# Fitting a helical minibinder to ScpB

A tyrosine stands between a hydrophobic patch and an arginine on the modelled binding surface of ScpB, a subunit of the SMC-Scp complex from Actinomycetes. All structures and binding outcomes described here were computed, not measured.

Target sequence: MSESTQAPRSSRLDRLLGLTSTTQPGQAGTSATEPLFEQGSLSAVPDTQLRAAAEAVLIVADEPVTTAALAEALGIEEDETEALLESLAAEYEGRGPDGEGTAAPRGFVLRRAAGGWRLASAPLFHDLVERFVIGGATSRLSQAALETLAVIAYRQPVTRGRVAAVRGVNVDGVVRTLHARGLIEEAGQEPSGAYLYRTTREFLEFLGLDSLDELPPLAPYLPDASALAEIDDEAGERAADTTHRRSHA

Starting binder: MSKKKEKILKELEKIIKKFGKEMKKIKEKHGIEGDDVNSDEMDEKDAFNFLGLKIFSEEAEDMIDEILSQ

Modelled complex:
Amino acid sequence: MSESTQAPRSSRLDRLLGLTSTTQPGQAGTSATEPLFEQGSLSAVPDTQLRAAAEAVLIVADEPVTTAALAEALGIEEDETEALLESLAAEYEGRGPDGEGTAAPRGFVLRRAAGGWRLASAPLFHDLVERFVIGGATSRLSQAALETLAVIAYRQPVTRGRVAAVRGVNVDGVVRTLHARGLIEEAGQEPSGAYLYRTTREFLEFLGLDSLDELPPLAPYLPDASALAEIDDEAGERAADTTHRRSHA
Amino acid sequence: MSKKKEKILKELEKIIKKFGKEMKKIKEKHGIEGDDVNSDEMDEKDAFNFLGLKIFSEEAEDMIDEILSQ
Repeated sequence: MSESTQAPRSSRLDRLLGLTSTTQPGQAGTSATEPLFEQGSLSAVPDTQLRAAAEAVLIVADEPVTTAALAEALGIEEDETEALLESLAAEYEGRGPDGEGTAAPRGFVLRRAAGGWRLASAPLFHDLVERFVIGGATSRLSQAALETLAVIAYRQPVTRGRVAAVRGVNVDGVVRTLHARGLIEEAGQEPSGAYLYRTTREFLEFLGLDSLDELPPLAPYLPDASALAEIDDEAGERAADTTHRRSHA
Repeated sequence: MSKKKEKILKELEKIIKKFGKEMKKIKEKHGIEGDDVNSDEMDEKDAFNFLGLKIFSEEAEDMIDEILSQ
């Protein structure tokens, strides 16, 4: 188990401070001098609808949504957005706005993933959801899903855009299916903001493998060369350079 | 330069040949002759391995084509 330096960044402390983030003096001064473009959009929704608007964005998002992106969409400050998200997460776990656990937990949770926020099915219902996603009787993936899964397995950590480029087709539906079955997960972000995907422990179980090292040795043009001695022919050890010089148009 | 390119091309061709050989073994194991592999006839591990070999072999071929077009 890796210990992240973000462990103390638990949202609980920020929830206690959420009441102060909307009262900063800058609001009084800036609104008098410079109106922003944001007026008249969905982000101009009354404060009483901000929770519903956040939910609307979160439910359509296929990847984790950063606090900054949601704040921009809602037209509020990032501190306000963080407090809103923490409050929603507590609500979905059955805790009221004050943190008491008197409400029924939802069938979904809002959690941090790869530097953003993501709706996911509640862990309590994992087996039910898995059976529903695979249609009850069969665990067999389609050919399109297996092809996409193979690209992720050998290129991980890899963005959805790069997977689509290798596949030559849109992969959104297949990625959603692979994610819902727990075979892939978000593993971070590139500096561009694009999420990276990797395979999971469930992927290894799906194929009956003990580790990724048991996959066929495709590493010749992926710098996973520790598994392939033949690529270590000495002259021209620029295989990673060669792949970086390729441009897909 | 061109010596580097020749070495890279040779390595890519070696990879394509190796992958094609492994793909052929999987097809023979399941009695399949065509290019359109019916993955429903294979166990999922063999289908995954076959499709992975196919996709990356095609990517290697694309790399060769790009290098030769320079």

That tyrosine is Y154. Residues numbered above 70 belong to the target throughout, and the rest to the binder. At the start, the binder's second helix flanked Y154 with F48 and F56, its first helix lay against L218 and Y221, and the connecting loop met R140.

## The connecting loop and the start of the first helix

The first design, S39V, came out ahead in the prediction. The loop serine had made a backbone hydrogen bond to R140, whereas valine rested against Q143, and the distant I67 gained contact with L228. A small nonpolar side chain may suit this spot, though the contacts leave the cause uncertain. This became the current lead.

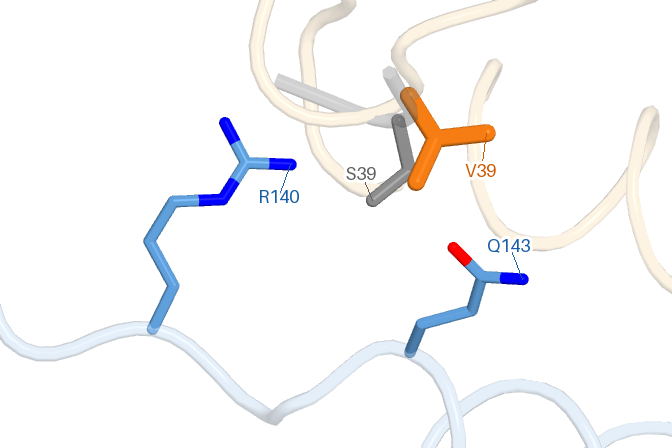
S39V beside target R140 and Q143, with the old side chain gray, the new one orange and target residues blue. Dashes in these pictures mark polar contacts in a single prediction; some don't hold up in repeat predictions, and the text doesn't count them.

K5L/E11Q was predicted to be neutral. Position 5, in the first helix, traded I231 for E234, while position 11 had no steady partner in either form. K18 and F19 picked up Y221, perhaps offsetting the loss of the K4–E234 salt bridge and the I67–L228 contact. Neither change was kept.

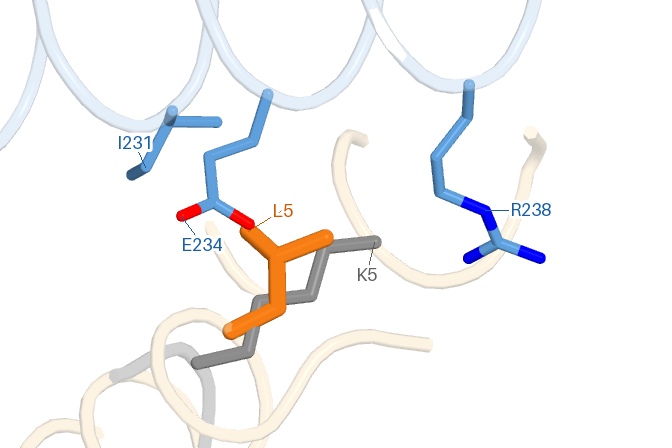
K5L with target I231, E234 and R238.

With D36N, the modelled interaction stayed about the same, and the current lead stood. Neither loop side chain engaged the target consistently, which may be why removing the charge mattered little, even though K4 and K5 lost their contacts with E234 and I231.

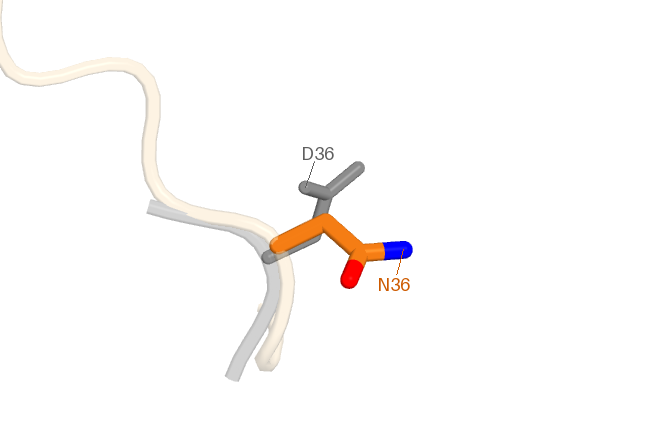
D36N, with no target residue close enough to be drawn.

## The helical faces along Y154 and L218

D40Y/D43E/K45N/F56Y fell far behind in the prediction and was discarded. D40 and D43 had only grazed R140, and K45 had brushed L207 and L209, but F56 had nestled among V151, Y154, R155, L218 and L222. The variant could not be placed reliably. Burying a hydroxyl at position 56 is a plausible cost, but it cannot be separated from the other changes.

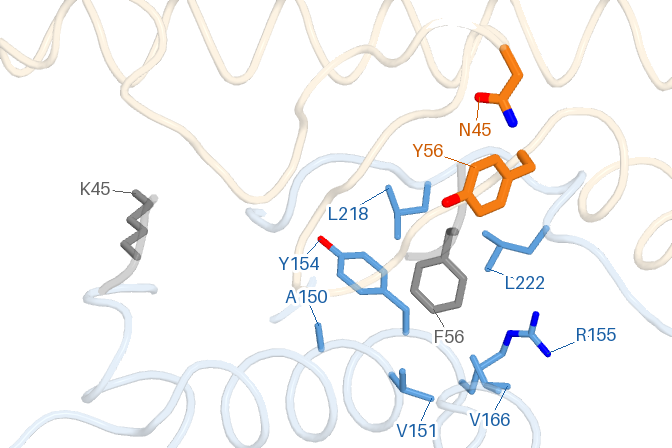
F56Y and K45N laid onto the earlier pose, with target residues including V151, Y154, R155 and L218.

F19Y was predicted to be harmless but offered no advantage, so it was left out. This first-helix ring stayed on L218, exchanging its L222 contact for a hydrogen bond to the backbone of A219, while M63 reached L222. The position appeared to have room for a hydroxyl.

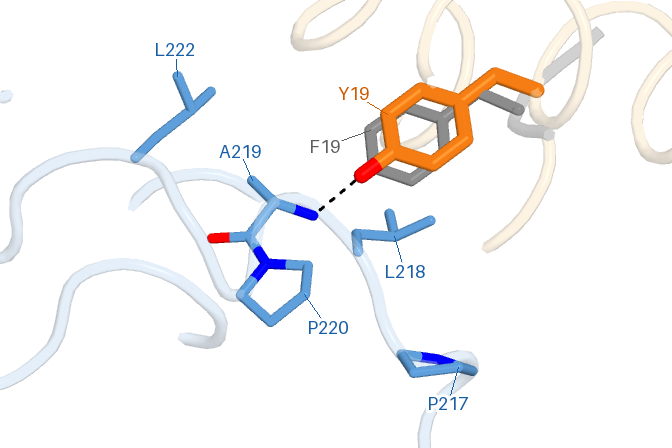
F19Y with target residues including L218, A219 and L222.

S2T/I8L/K18R/G52A strengthened the modelled interaction and became the current lead. Position 2 remained marginal, brushing E234 instead of R238. L8 added A227 to its I231 contact, and R18 lay against Y221 where lysine had only skimmed P217. In the second helix, G52 had scarcely reached A150, whereas alanine met Y154. Elsewhere, F19 gained Y221 and E44 formed a salt bridge with R140. Alanine could both fill a gap and steady the helix, but no single change can take the credit.

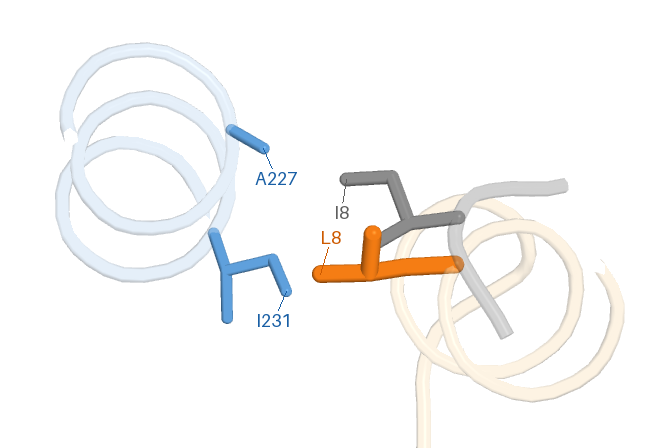
I8L beside target A227 and I231.

## The second helix around E147 and R155

L51V finished level with the current lead in the prediction and was not adopted. The shorter side chain held on to L146 and E147 but gave up Q143. L8 gained P223, and E44 lost its hydrogen bond to the L141 backbone. A smaller aliphatic residue seemed sufficient here.

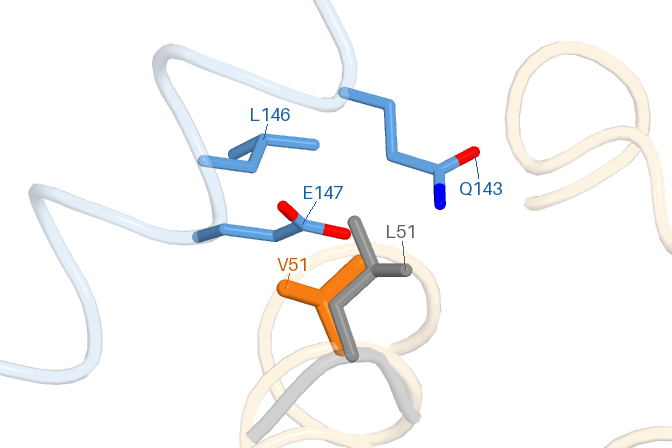
L51V with target Q143, L146 and E147.

K45R/I55V was predicted to be beneficial, and both changes were carried forward. K45 had leaned on L209, while arginine hydrogen-bonded to the backbone of L207 and G208. Valine at 55 retained V151 and released E147, which now formed a salt bridge with K54. F56 gained P223, although F48 lost L146 and E44 lost its bond to L141. A guanidinium group suits exposed backbone carbonyls, but the smaller residue at 55 may also have contributed.

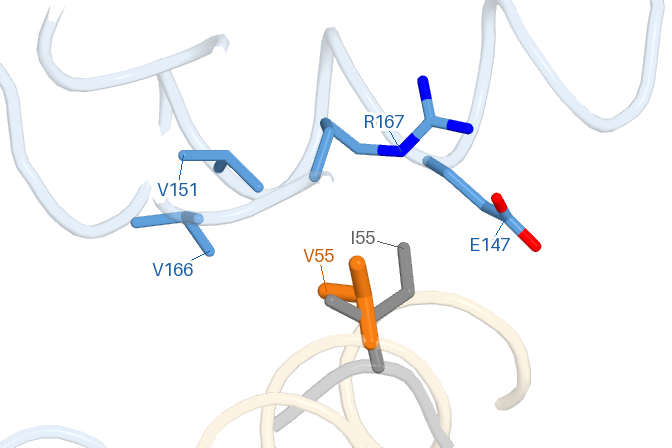
I55V among target E147, V151, V166 and R167.

After L8I/L51R, the modelled interaction became far weaker, and the pair was dropped. The binder took a different pose, with position 8 moving from A227 to Y221 and L222. L51 had lain along Q143, L146 and E147; arginine kept L146 and hydrogen-bonded to the backbone of L141. Since isoleucine at 8 had been compatible with the original pose, the long, charged residue at 51 was the likelier cause.

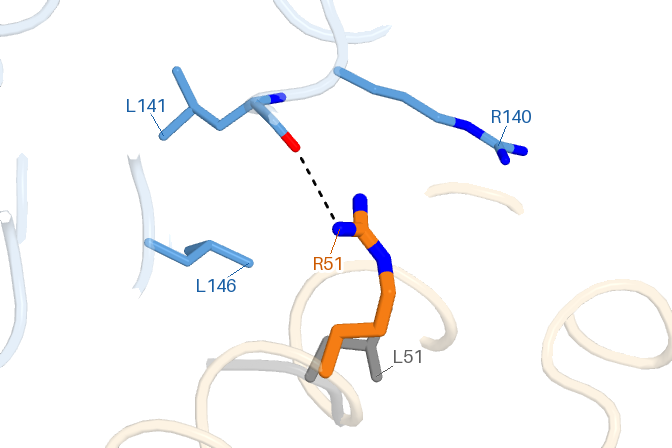
L51R with target R140, L141 and L146, the old binder laid onto the new pose.

E59W made little difference to the prediction and was not retained. Tryptophan gave up the salt bridge to R155, kept V166 and P223, and reached L228. Several other contacts shifted, with R18 gaining a hydrogen bond to Y221 and D40 losing its salt bridge to R140. Added nonpolar contact may have made up for the lost charge pairing.

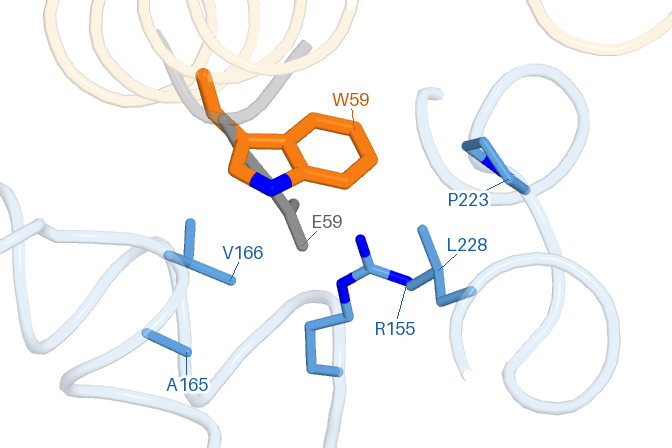
E59W with target residues including R155, V166, P223 and L228.

## The patch around F203 and its rim

L8F/R18Q/F48Y/E59K was predicted to be strongly deleterious and was set aside. No dependable binding arrangement emerged. In the current lead, L8 touched A227, R18 touched Y221, E59 paired with R155, and F48 sat among L149, A150, Y154, F203, L207 and L215. A hydroxyl in that greasy pocket or a lysine facing R155 could each have been costly, and the first-helix changes may have added to the damage.

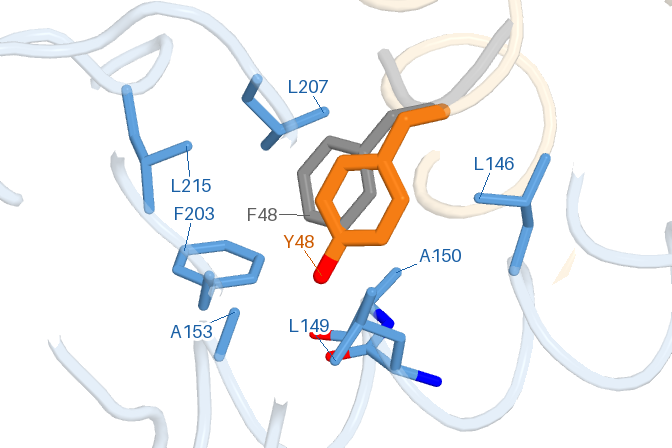
F48Y laid onto the earlier pose, with target residues including L149, A150, F203 and L207.

V39W/E44W/F48W/F56V came out far behind in the prediction, leaving the current lead in place. Before, V39 had bonded to R140 through its backbone, E44 had rested on F206, and the phenylalanines had flanked Y154. Afterwards, the binder's position was too uncertain to read contacts from. Crowding the pocket at 48 while removing the ring at 56 is a reasonable explanation, though neither was tested alone.

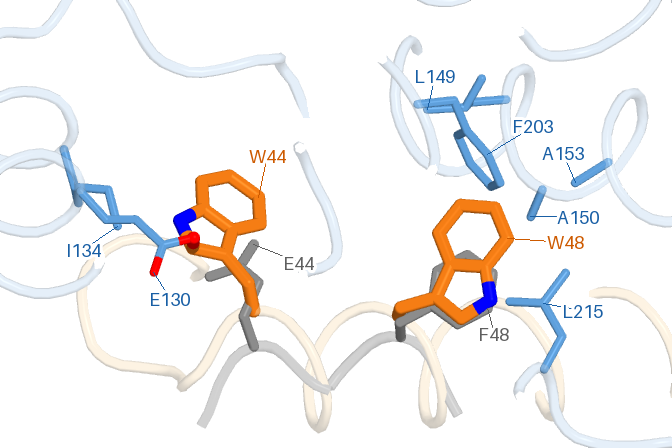
F48W and E44W with target residues including I134, L149, A153 and F203.

For A52V, the predicted effect was neutral, so alanine stayed. Valine touched A150 as well as Y154, but F48 lost Y154 and L215, and F19 lost L218. The extra bulk seemed to gain contact at its neighbour's expense.

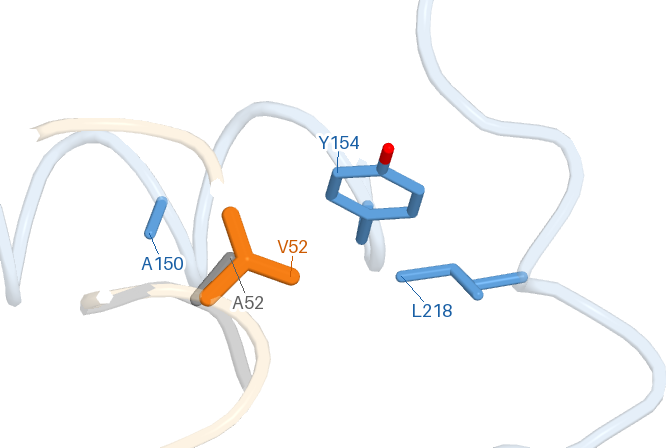
A52V beside target A150, Y154 and L218.

V39A left the modelled interaction essentially unchanged and was not taken up. The hydrogen bond to R140 survived, as one made by the backbone readily can, and R45 gained contact with L209. Valine's branched side chain therefore looked dispensable in this background.

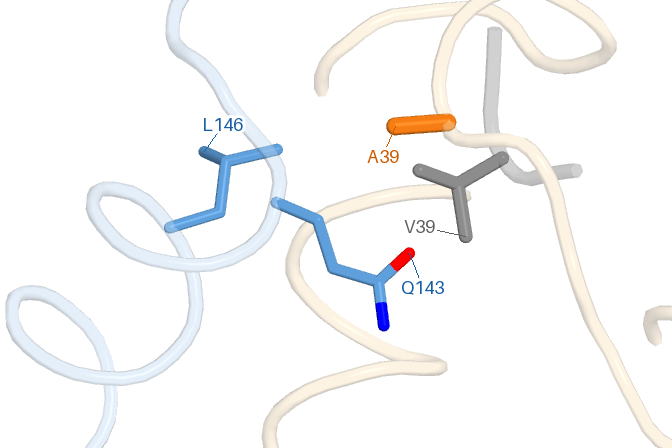
V39A near target Q143 and L146.

R45I/I67L was predicted to be harmless, without displacing the current lead. Isoleucine replaced arginine's hydrogen bonds to the L207 and G208 backbone with nonpolar contact against L207 and L209. At the end of the second helix, L67 kept L228 and added I231. Position 45 may accept either chemistry, although a gain at 67 could have hidden a loss.

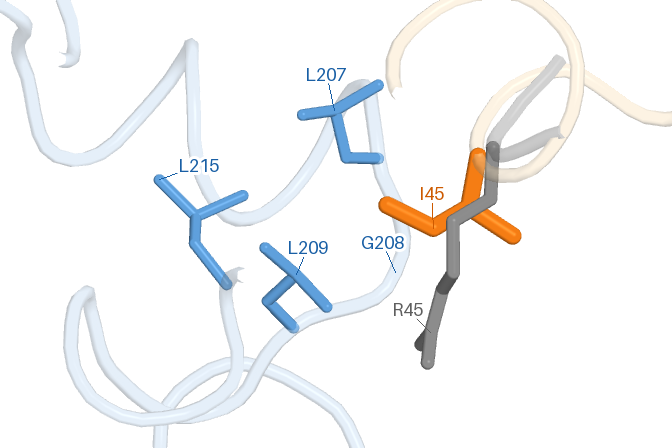
R45I with target L207, G208, L209 and L215.

F48Y/L53W was predicted to be very harmful and was rejected. The pose shifted, and residue 48 left its pocket for R140, L141 and F206. L53 had rested on L218, whereas tryptophan only grazed L207. V55 gained E147, but the K5–I231 and I15–P223 contacts disappeared, along with the bond from R45 to L207. The pocket may disfavor a hydroxyl, though the bulk at 53 could equally have moved the helix.

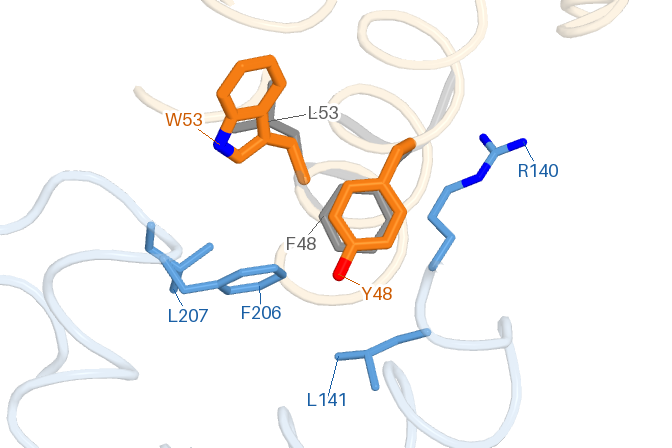
F48Y and L53W with target R140, L141, F206 and L207, the old binder laid onto the new pose.

## The interface as a whole

The best design overall was S2T/I8L/K18R/S39V/K45R/G52A/I55V. It came out far ahead of the starting binder in the prediction, with a confidently modelled interface.

Final binder: MTKKKEKLLKELEKIIKRFGKEMKKIKEKHGIEGDDVNVDEMDERDAFNFLALKVFSEEAEDMIDEILSQ

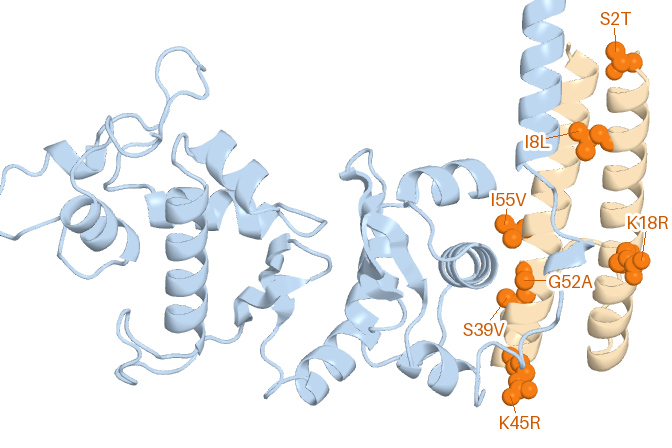
The final complex, with the target pale blue, the binder pale orange and side chains that differ from the start as orange spheres.

The predictions favor a hydrophobic helical face around the target's Y154, with F48 in the pocket lined by L149, F203 and L207, and F56 against V151 and R155. Between them, modest aliphatic side chains fit: leucine or valine at 51, alanine or valine at 52, leucine at 53 and valine at 55. The first helix covers the target's stretch from L218 to A227 with L8, I15, R18 and either phenylalanine or tyrosine at 19.

Around this core, the favored design has a small nonpolar residue at 39 in a loop that holds R140, arginine at 45 against the target backbone, and salt bridges from K54 to E147 and E59 to R155. This rim appears adaptable, since hydrophobic replacements at 45 and 59 were tolerated. The predictions argue against enlarging or adding a hydroxyl to F48, replacing F56, or putting arginine at 51 or tryptophan at 53, with the caution that each was tried only alongside other changes.